A nanobody against ferredoxin:thioredoxin reductase

A phenylalanine flanked by two cysteines marks this site on ferredoxin:thioredoxin reductase from Methanosarcinales. Every structure and binding outcome here was computed rather than measured.

Target: MQFNNPLEEEFYEKSKKNAVQTGYRLNPDYDVVVIAVKGITNNKKEYGEWYCFCQKRTGDKEADKKIICPCAARNRDIEMRGSCRCGLYIK

Starting nanobody: QVQLAESGGGLVQAGGSLRLSCAASGRTSDLDVMGWFRQAPGKERDFVAGIYVEQDTPYYADSVKGRFTITRDNYKNTLYLQMDSLKPEDTAVYYCKGLKVFVGYLKFYRVWGQGTLVTVSS

Predicted structure:
Amino acid sequence: MQFNNPLEEEFYEKSKKNAVQTGYRLNPDYDVVVIAVKGITNNKKEYGEWYCFCQKRTGDKEADKKIICPCAARNRDIEMRGSCRCGLYIK
Amino acid sequence: QVQLAESGGGLVQAGGSLRLSCAASGRTSDLDVMGWFRQAPGKERDFVAGIYVEQDTPYYADSVKGRFTITRDNYKNTLYLQMDSLKPEDTAVYYCKGLKVFVGYLKFYRVWGQGTLVTVSS
């Protein structure tokens, strides 16, 4: 899978590495990955950080650090439910 | 189950406008994400626009930003794509997609519509 946008490609490549390093996988569903990568990259462009698109930003940069992808809840959500909230990472 | 039905496609001159609709039926309160994809003849499926239901922030492919607008009517459970300033390269079958990211167990729930053809003539 490739993305034409350089920021999207950068994020996708980093996400692949993170999945391997943490013992998880990227979702094999093409559409889920595309939606997540584009949504999170849009947040980077609009708000300056790779915020998860599936969690609400408060506007406070310190409070919002916990929703920078991979978010603080990712590992717990994967272990409890099989995937993170955006669907990007699965067990 | 959720079912999606696209409508609103057709033939339009370059520079014109169309509004696509994606009607969702069934257990529609379960959808977390909705979006539009398109597939031109001989090409791979391409992302157009998406919206996360809890966030009111749409996002777009670079090729349609500023020309297309995605909106959602929660009461009717309908997703819209307003397409303005249409170009011949926008010609494609447009597909609506809905996803449920959390289902209370470890599995995604995703659906596609049948597609609606948009043809933009020069």

Numbering is sequential along each chain, with no antibody scheme. The phenylalanine, target F53, initially lay against the nanobody's CDR2. Each candidate was made from the best design so far, called the parent.

1. Next to the parent, the CDR3 variant F108L was predicted to bind about equally well. The ring had touched target N27, S83 and G87, whereas leucine lay against D29 and V32, apparently an even trade. It was not kept.

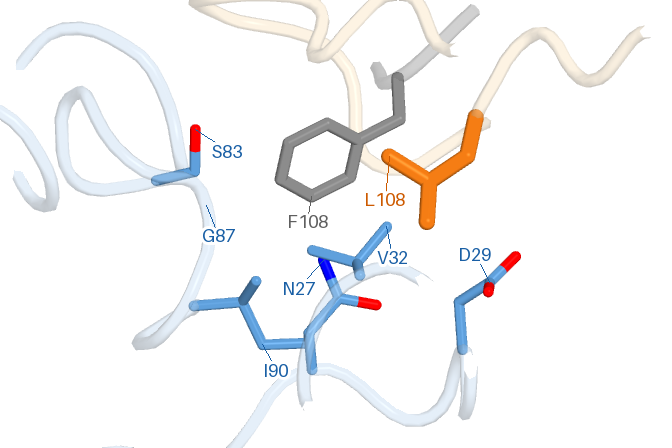
F108L, with the old side chain gray, the new one orange, and target residues including N27, D29 and V32 blue. The close-ups each come from a single predicted structure, whose polar contacts are dashed; a bond that most other predictions lack is treated as absent in the text.

2. With T57S in CDR2 and R110S in CDR3, predicted binding appeared greatly enhanced. Binder S110 replaced a salt bridge to target D29 with a hydrogen bond, while position 57 stayed peripheral. The framework backbone gained hydrogen bonds to target Q2, so smaller side chains may have let the nanobody settle better. This candidate became the parent.

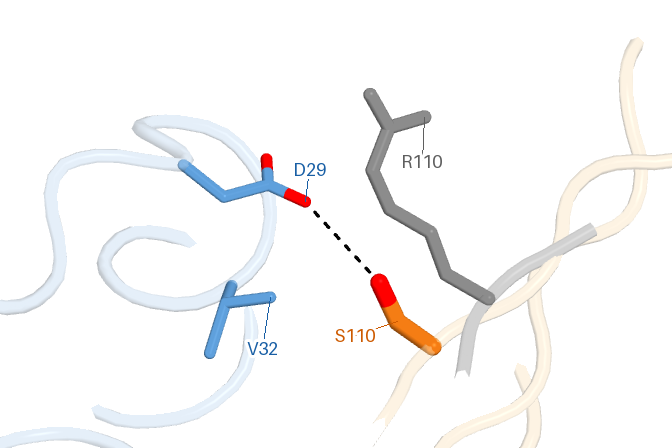
R110S beside target D29 and V32.

3. In terms of modelled binding, Y59R in CDR2 with F108Y was a large step backward. Binder Y59 had covered target K38, G39 and N42 and hydrogen-bonded to the I35 backbone. Arginine kept only N42, a loss that probably outweighed the new hydrogen bond from binder Y108 to target N27.

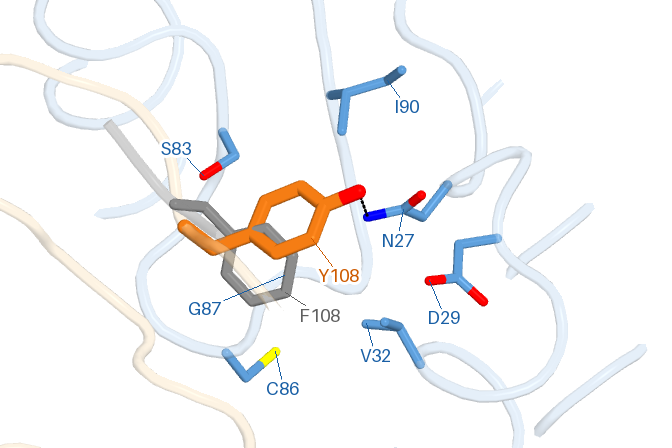
F108Y near target N27, S83 and G87.

4. Next to the parent, the CDR2 variant with Y52L and Y59W was expected to bind similarly. Leucine exchanged target F53 for C54, while tryptophan preserved the bond to target I35 and reached F53, perhaps compensating. Neither was retained.

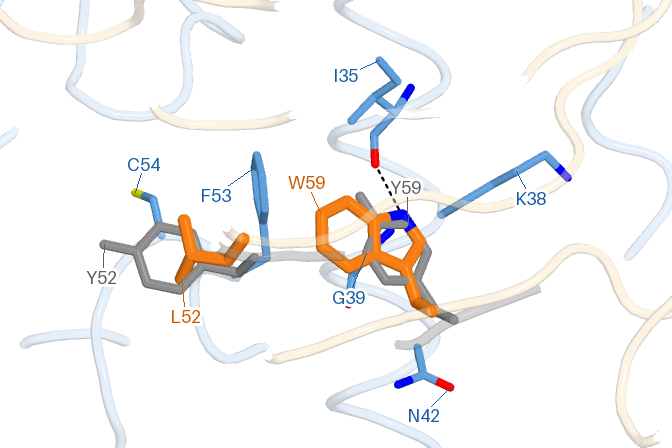
Y59W and Y52L around target I35, F53 and C54.

5. In the presence of Y59Q and CDR3's K107Q, computed binding appeared diminished. Binder Q59 touched only target G39, position 107 lost its glancing contact with target R81, and the pose shifted. Glutamine probably could not replace the ring's broad face.

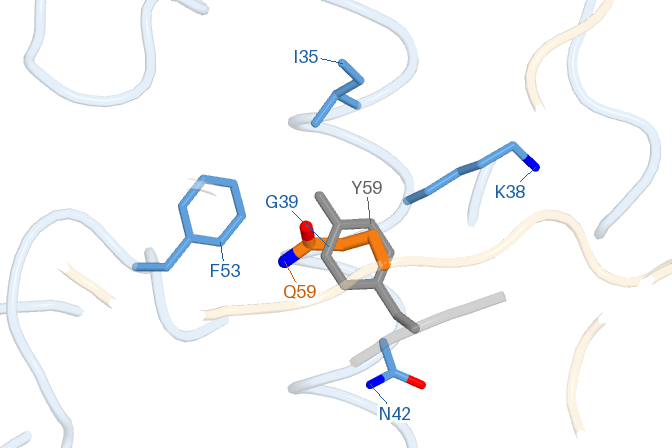
Y59Q beside target I35, G39 and N42.

6. For predicted binding, Q55Y in CDR2 with L99V in CDR3 was a step backward. Tyrosine spread across target C54, Q55 and K56 but gave up a hydrogen bond to the target Q55 backbone. Valine met target V32 instead of I35. Either change could have been responsible.

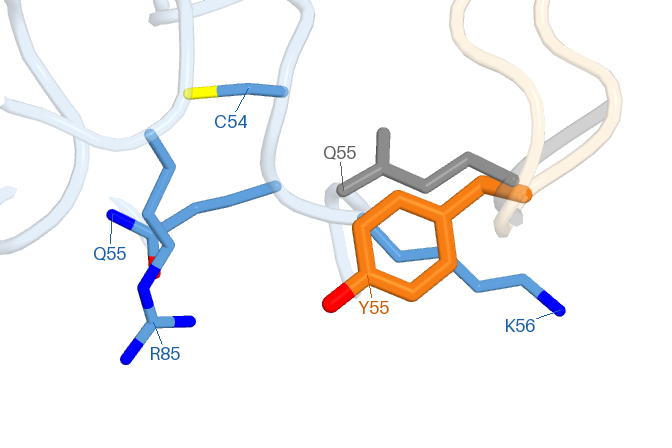
Q55Y near target C54, Q55 and K56, with the old binder laid onto the new pose.

7. Compared with the parent, the CDR3 variant F102W bound about equally well in the model. Tryptophan kept target R81 and R85, added D77 and C84, and hydrogen-bonded to the S83 and C84 backbone. The extra contacts brought no evident benefit, and the parent stayed.

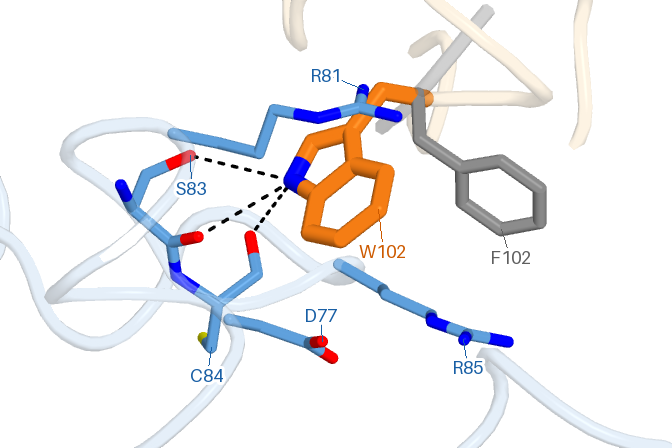
F102W among target D77, R81, S83, C84 and R85.

8. With Y52D and F102V, predicted binding appeared sharply diminished. Aspartate still touched target F53, but valine fell short of target R81 and R85. Both the lost packing and a charge placed against a hydrophobic ring were plausible costs.

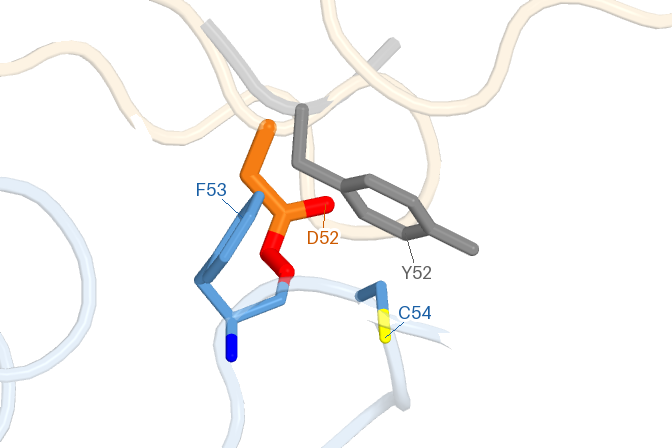
Y52D beside target F53 and C54.

9. In terms of computed binding, Y52F with CDR3's K97Y was a setback. Phenylalanine kept target F53 and added I35 and G39. Tyrosine also met target I35, abandoning lysine's salt bridge to D29 and contact with D31. That acidic patch may have preferred a positive partner.

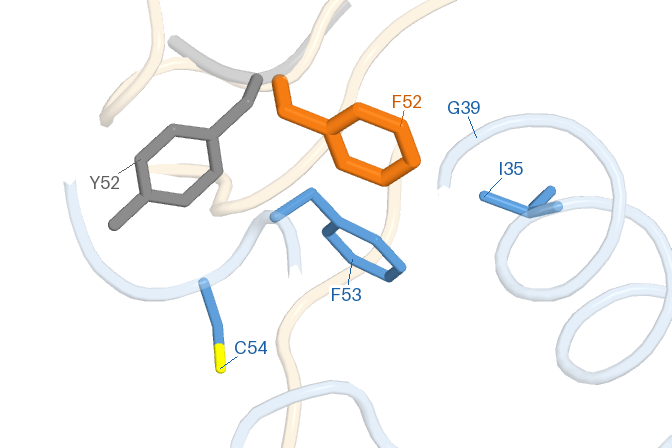
Y52F near target I35, G39 and F53.

10. Next to the parent, the variant with L99I and F102W was predicted to bind worse. Isoleucine touched target V32 as well as I35, and tryptophan gained target D77 and a hydrogen bond to S83. Since F102W alone had been neutral, suspicion fell on isoleucine, although its contacts showed no defect.

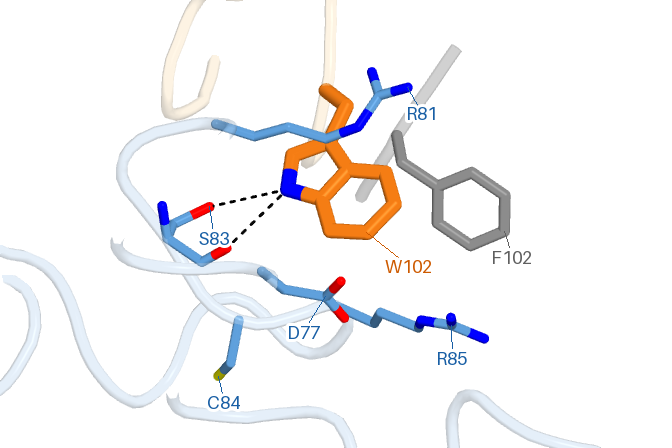
F102W beside target D77, R81, S83 and R85.

11. In the presence of Q55I, modelled binding appeared enhanced. Isoleucine surrendered the hydrogen bond to the target Q55 backbone but extended its packing from K56 to C54 and Q55. Binder Y52 also gained a hydrogen bond to the target R85 backbone. Nonpolar packing seemed to suit this loop, and the candidate became the parent.

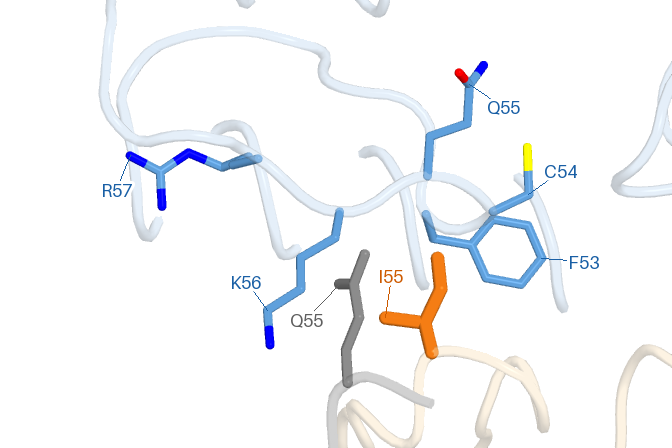
Q55I against target C54, Q55 and K56.

12. For predicted binding, Y59L with CDR3's L106A was a step backward. Leucine retained much of tyrosine's packing but lost target N42 and the hydrogen bond to I35. Alanine no longer reached target G82 and K91. Both losses may have counted.

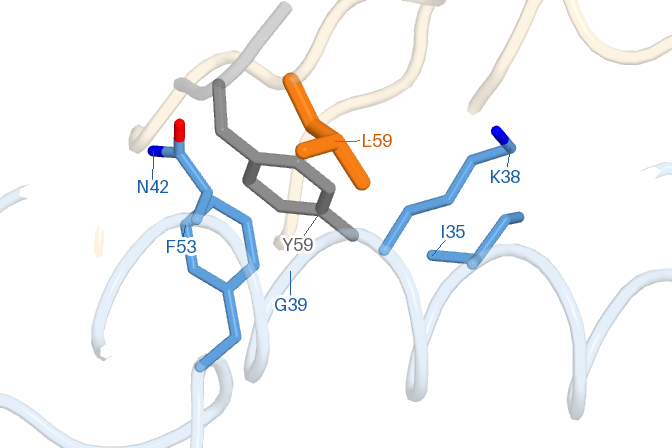
Y59L near target I35, K38, G39 and F53.

13. Next to the parent, the variant with L99I alone was expected to bind worse. Both isomers touched target V32, but binder F102 lost target D77, C84 and R85. Branching close to the backbone may have disturbed CDR3 farther along.

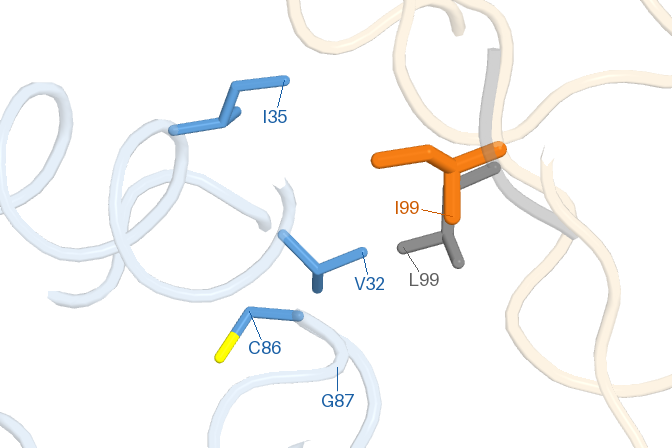
L99I beside target V32, I35 and C86.

14. With I55V and CDR3's Y109W, computed binding appeared greatly diminished. Valine touched the same residues as isoleucine, and neither ring at 109 made lasting contact. Binder V101 lost target R85, but the contacts hardly explained so large a drop.

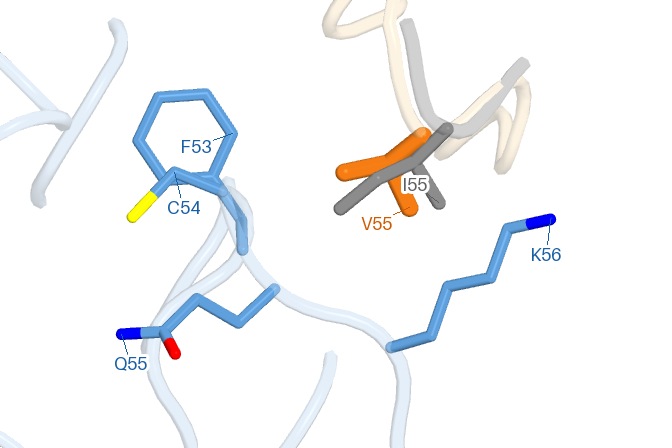
I55V against target C54, Q55 and K56.

15. In terms of modelled binding, Y52W with Y59M was a major setback. Tryptophan added target C86 and switched its hydrogen bond from the R85 backbone to that of C54. Methionine lost target N42 and the bond to I35, and binder S110 released target D29. The new contacts apparently could not compensate.

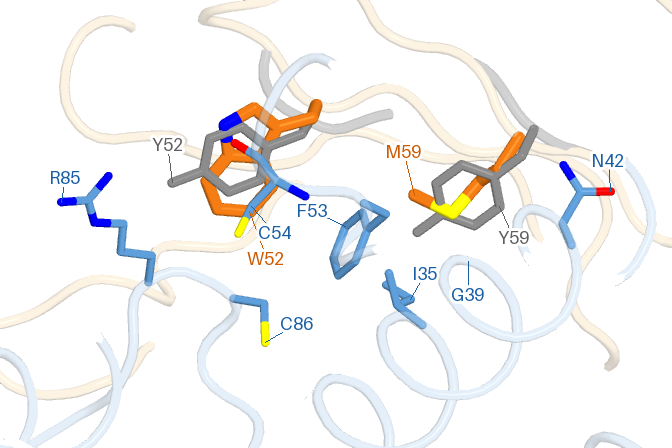
Y59M and Y52W around target I35, F53, C54 and R85.

16. Next to the parent, the variant with F102W and L106H was predicted to bind better. Tryptophan kept phenylalanine's packing and added hydrogen bonds to target S83. Histidine kept target G82, traded K91 for R81 and hydrogen-bonded to the M80 backbone, while binder E54 gained a salt bridge to target R85. F102W had been neutral in an earlier parent, suggesting that histidine or the pairing mattered. Both were carried forward.

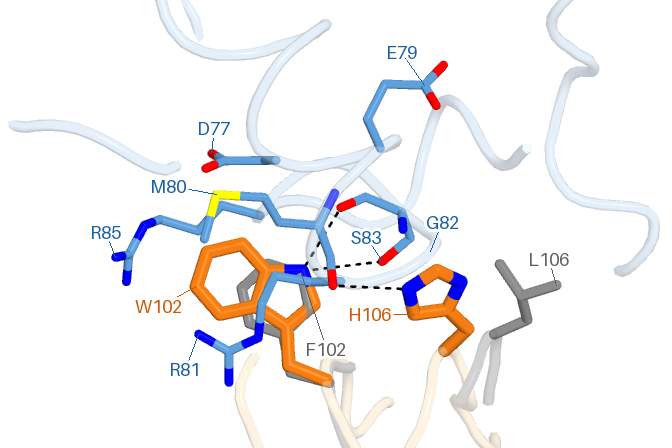
F102W and L106H among target M80, R81, S83 and R85.

17. In the presence of Y59E and L99Y, expected binding appeared much diminished. Glutamate kept only target G39, and binder K65 lost its salt bridge to target E46. Binder Y99 retained target V32 and hydrogen-bonded to the C86 backbone, seemingly too little to offset those losses.

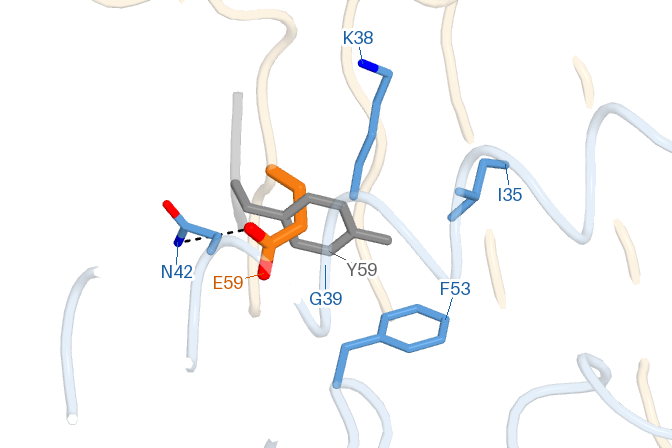
Y59E near target K38, G39 and N42.

18. For computed binding, L99P was a large step backward. Proline lost target V32, and binder Y52 let go of target C54 and R85. With its constrained backbone, proline probably reshaped CDR3 and unsettled neighbouring CDR2.

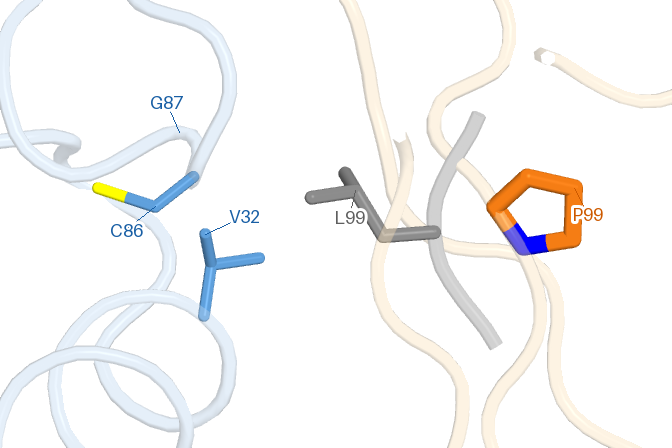
L99P beside target V32, C86 and G87.

19. Next to the parent, the variant with W102Y and H106G was predicted to bind far worse. Tyrosine held only target R81, losing the bonds to S83. Glycine replaced histidine's contacts with a backbone hydrogen bond to target R81, and binder E54 lost its salt bridge. The smaller residues seemed unable to cover this surface.

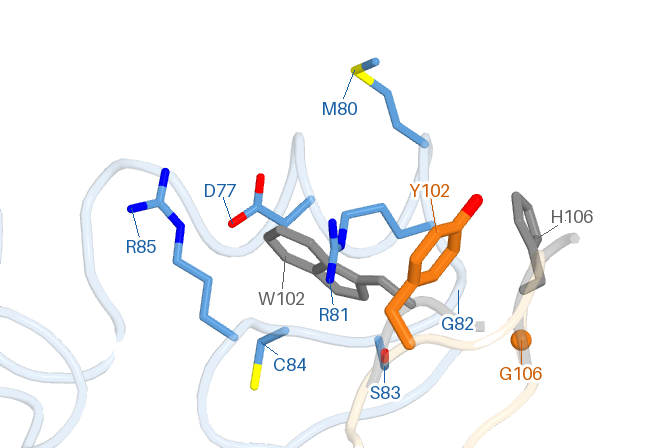
W102Y and H106G among target M80, R81, S83 and R85.

The best design was candidate 16, carrying Q55I, T57S, F102W, L106H and R110S. It was predicted to bind far better than the starting nanobody, with a confidently modelled interface.

Final nanobody: QVQLAESGGGLVQAGGSLRLSCAASGRTSDLDVMGWFRQAPGKERDFVAGIYVEIDSPYYADSVKGRFTITRDNYKNTLYLQMDSLKPEDTAVYYCKGLKVWVGYHKFYSVWGQGTLVTVSS

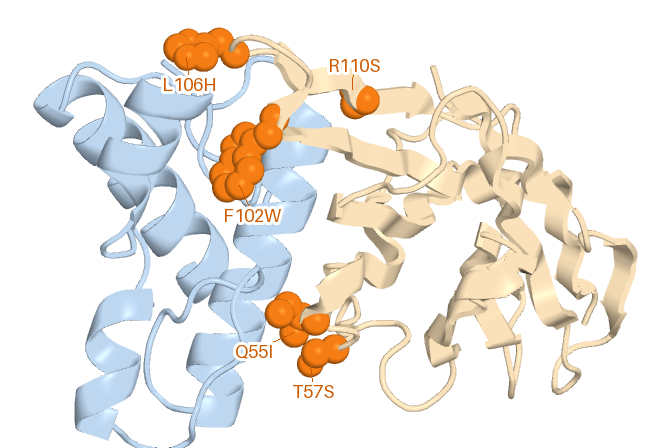
The final complex, with the target pale blue, the binder pale orange and the mutated side chains as orange spheres.

Along the target helix from D31 to E46, the predictions favored an aromatic hydrogen-bond donor at binder position 59 and leucine at 99, supported by framework F37 and F47 and salt bridges from binder D62 and K65. Near target F53 they favored binder Y52 and I55, and at target D29, binder K97 and a small polar S110, tested only alongside S57. Against target D77 to R85, they preferred rings able to hydrogen-bond, binder W102 and H106 together. The clearest things to avoid were isoleucine or proline at binder position 99. Nonaromatic residues at 59 and smaller ones at 102 or 106 also accompanied weaker predicted binding, though always alongside another mutation.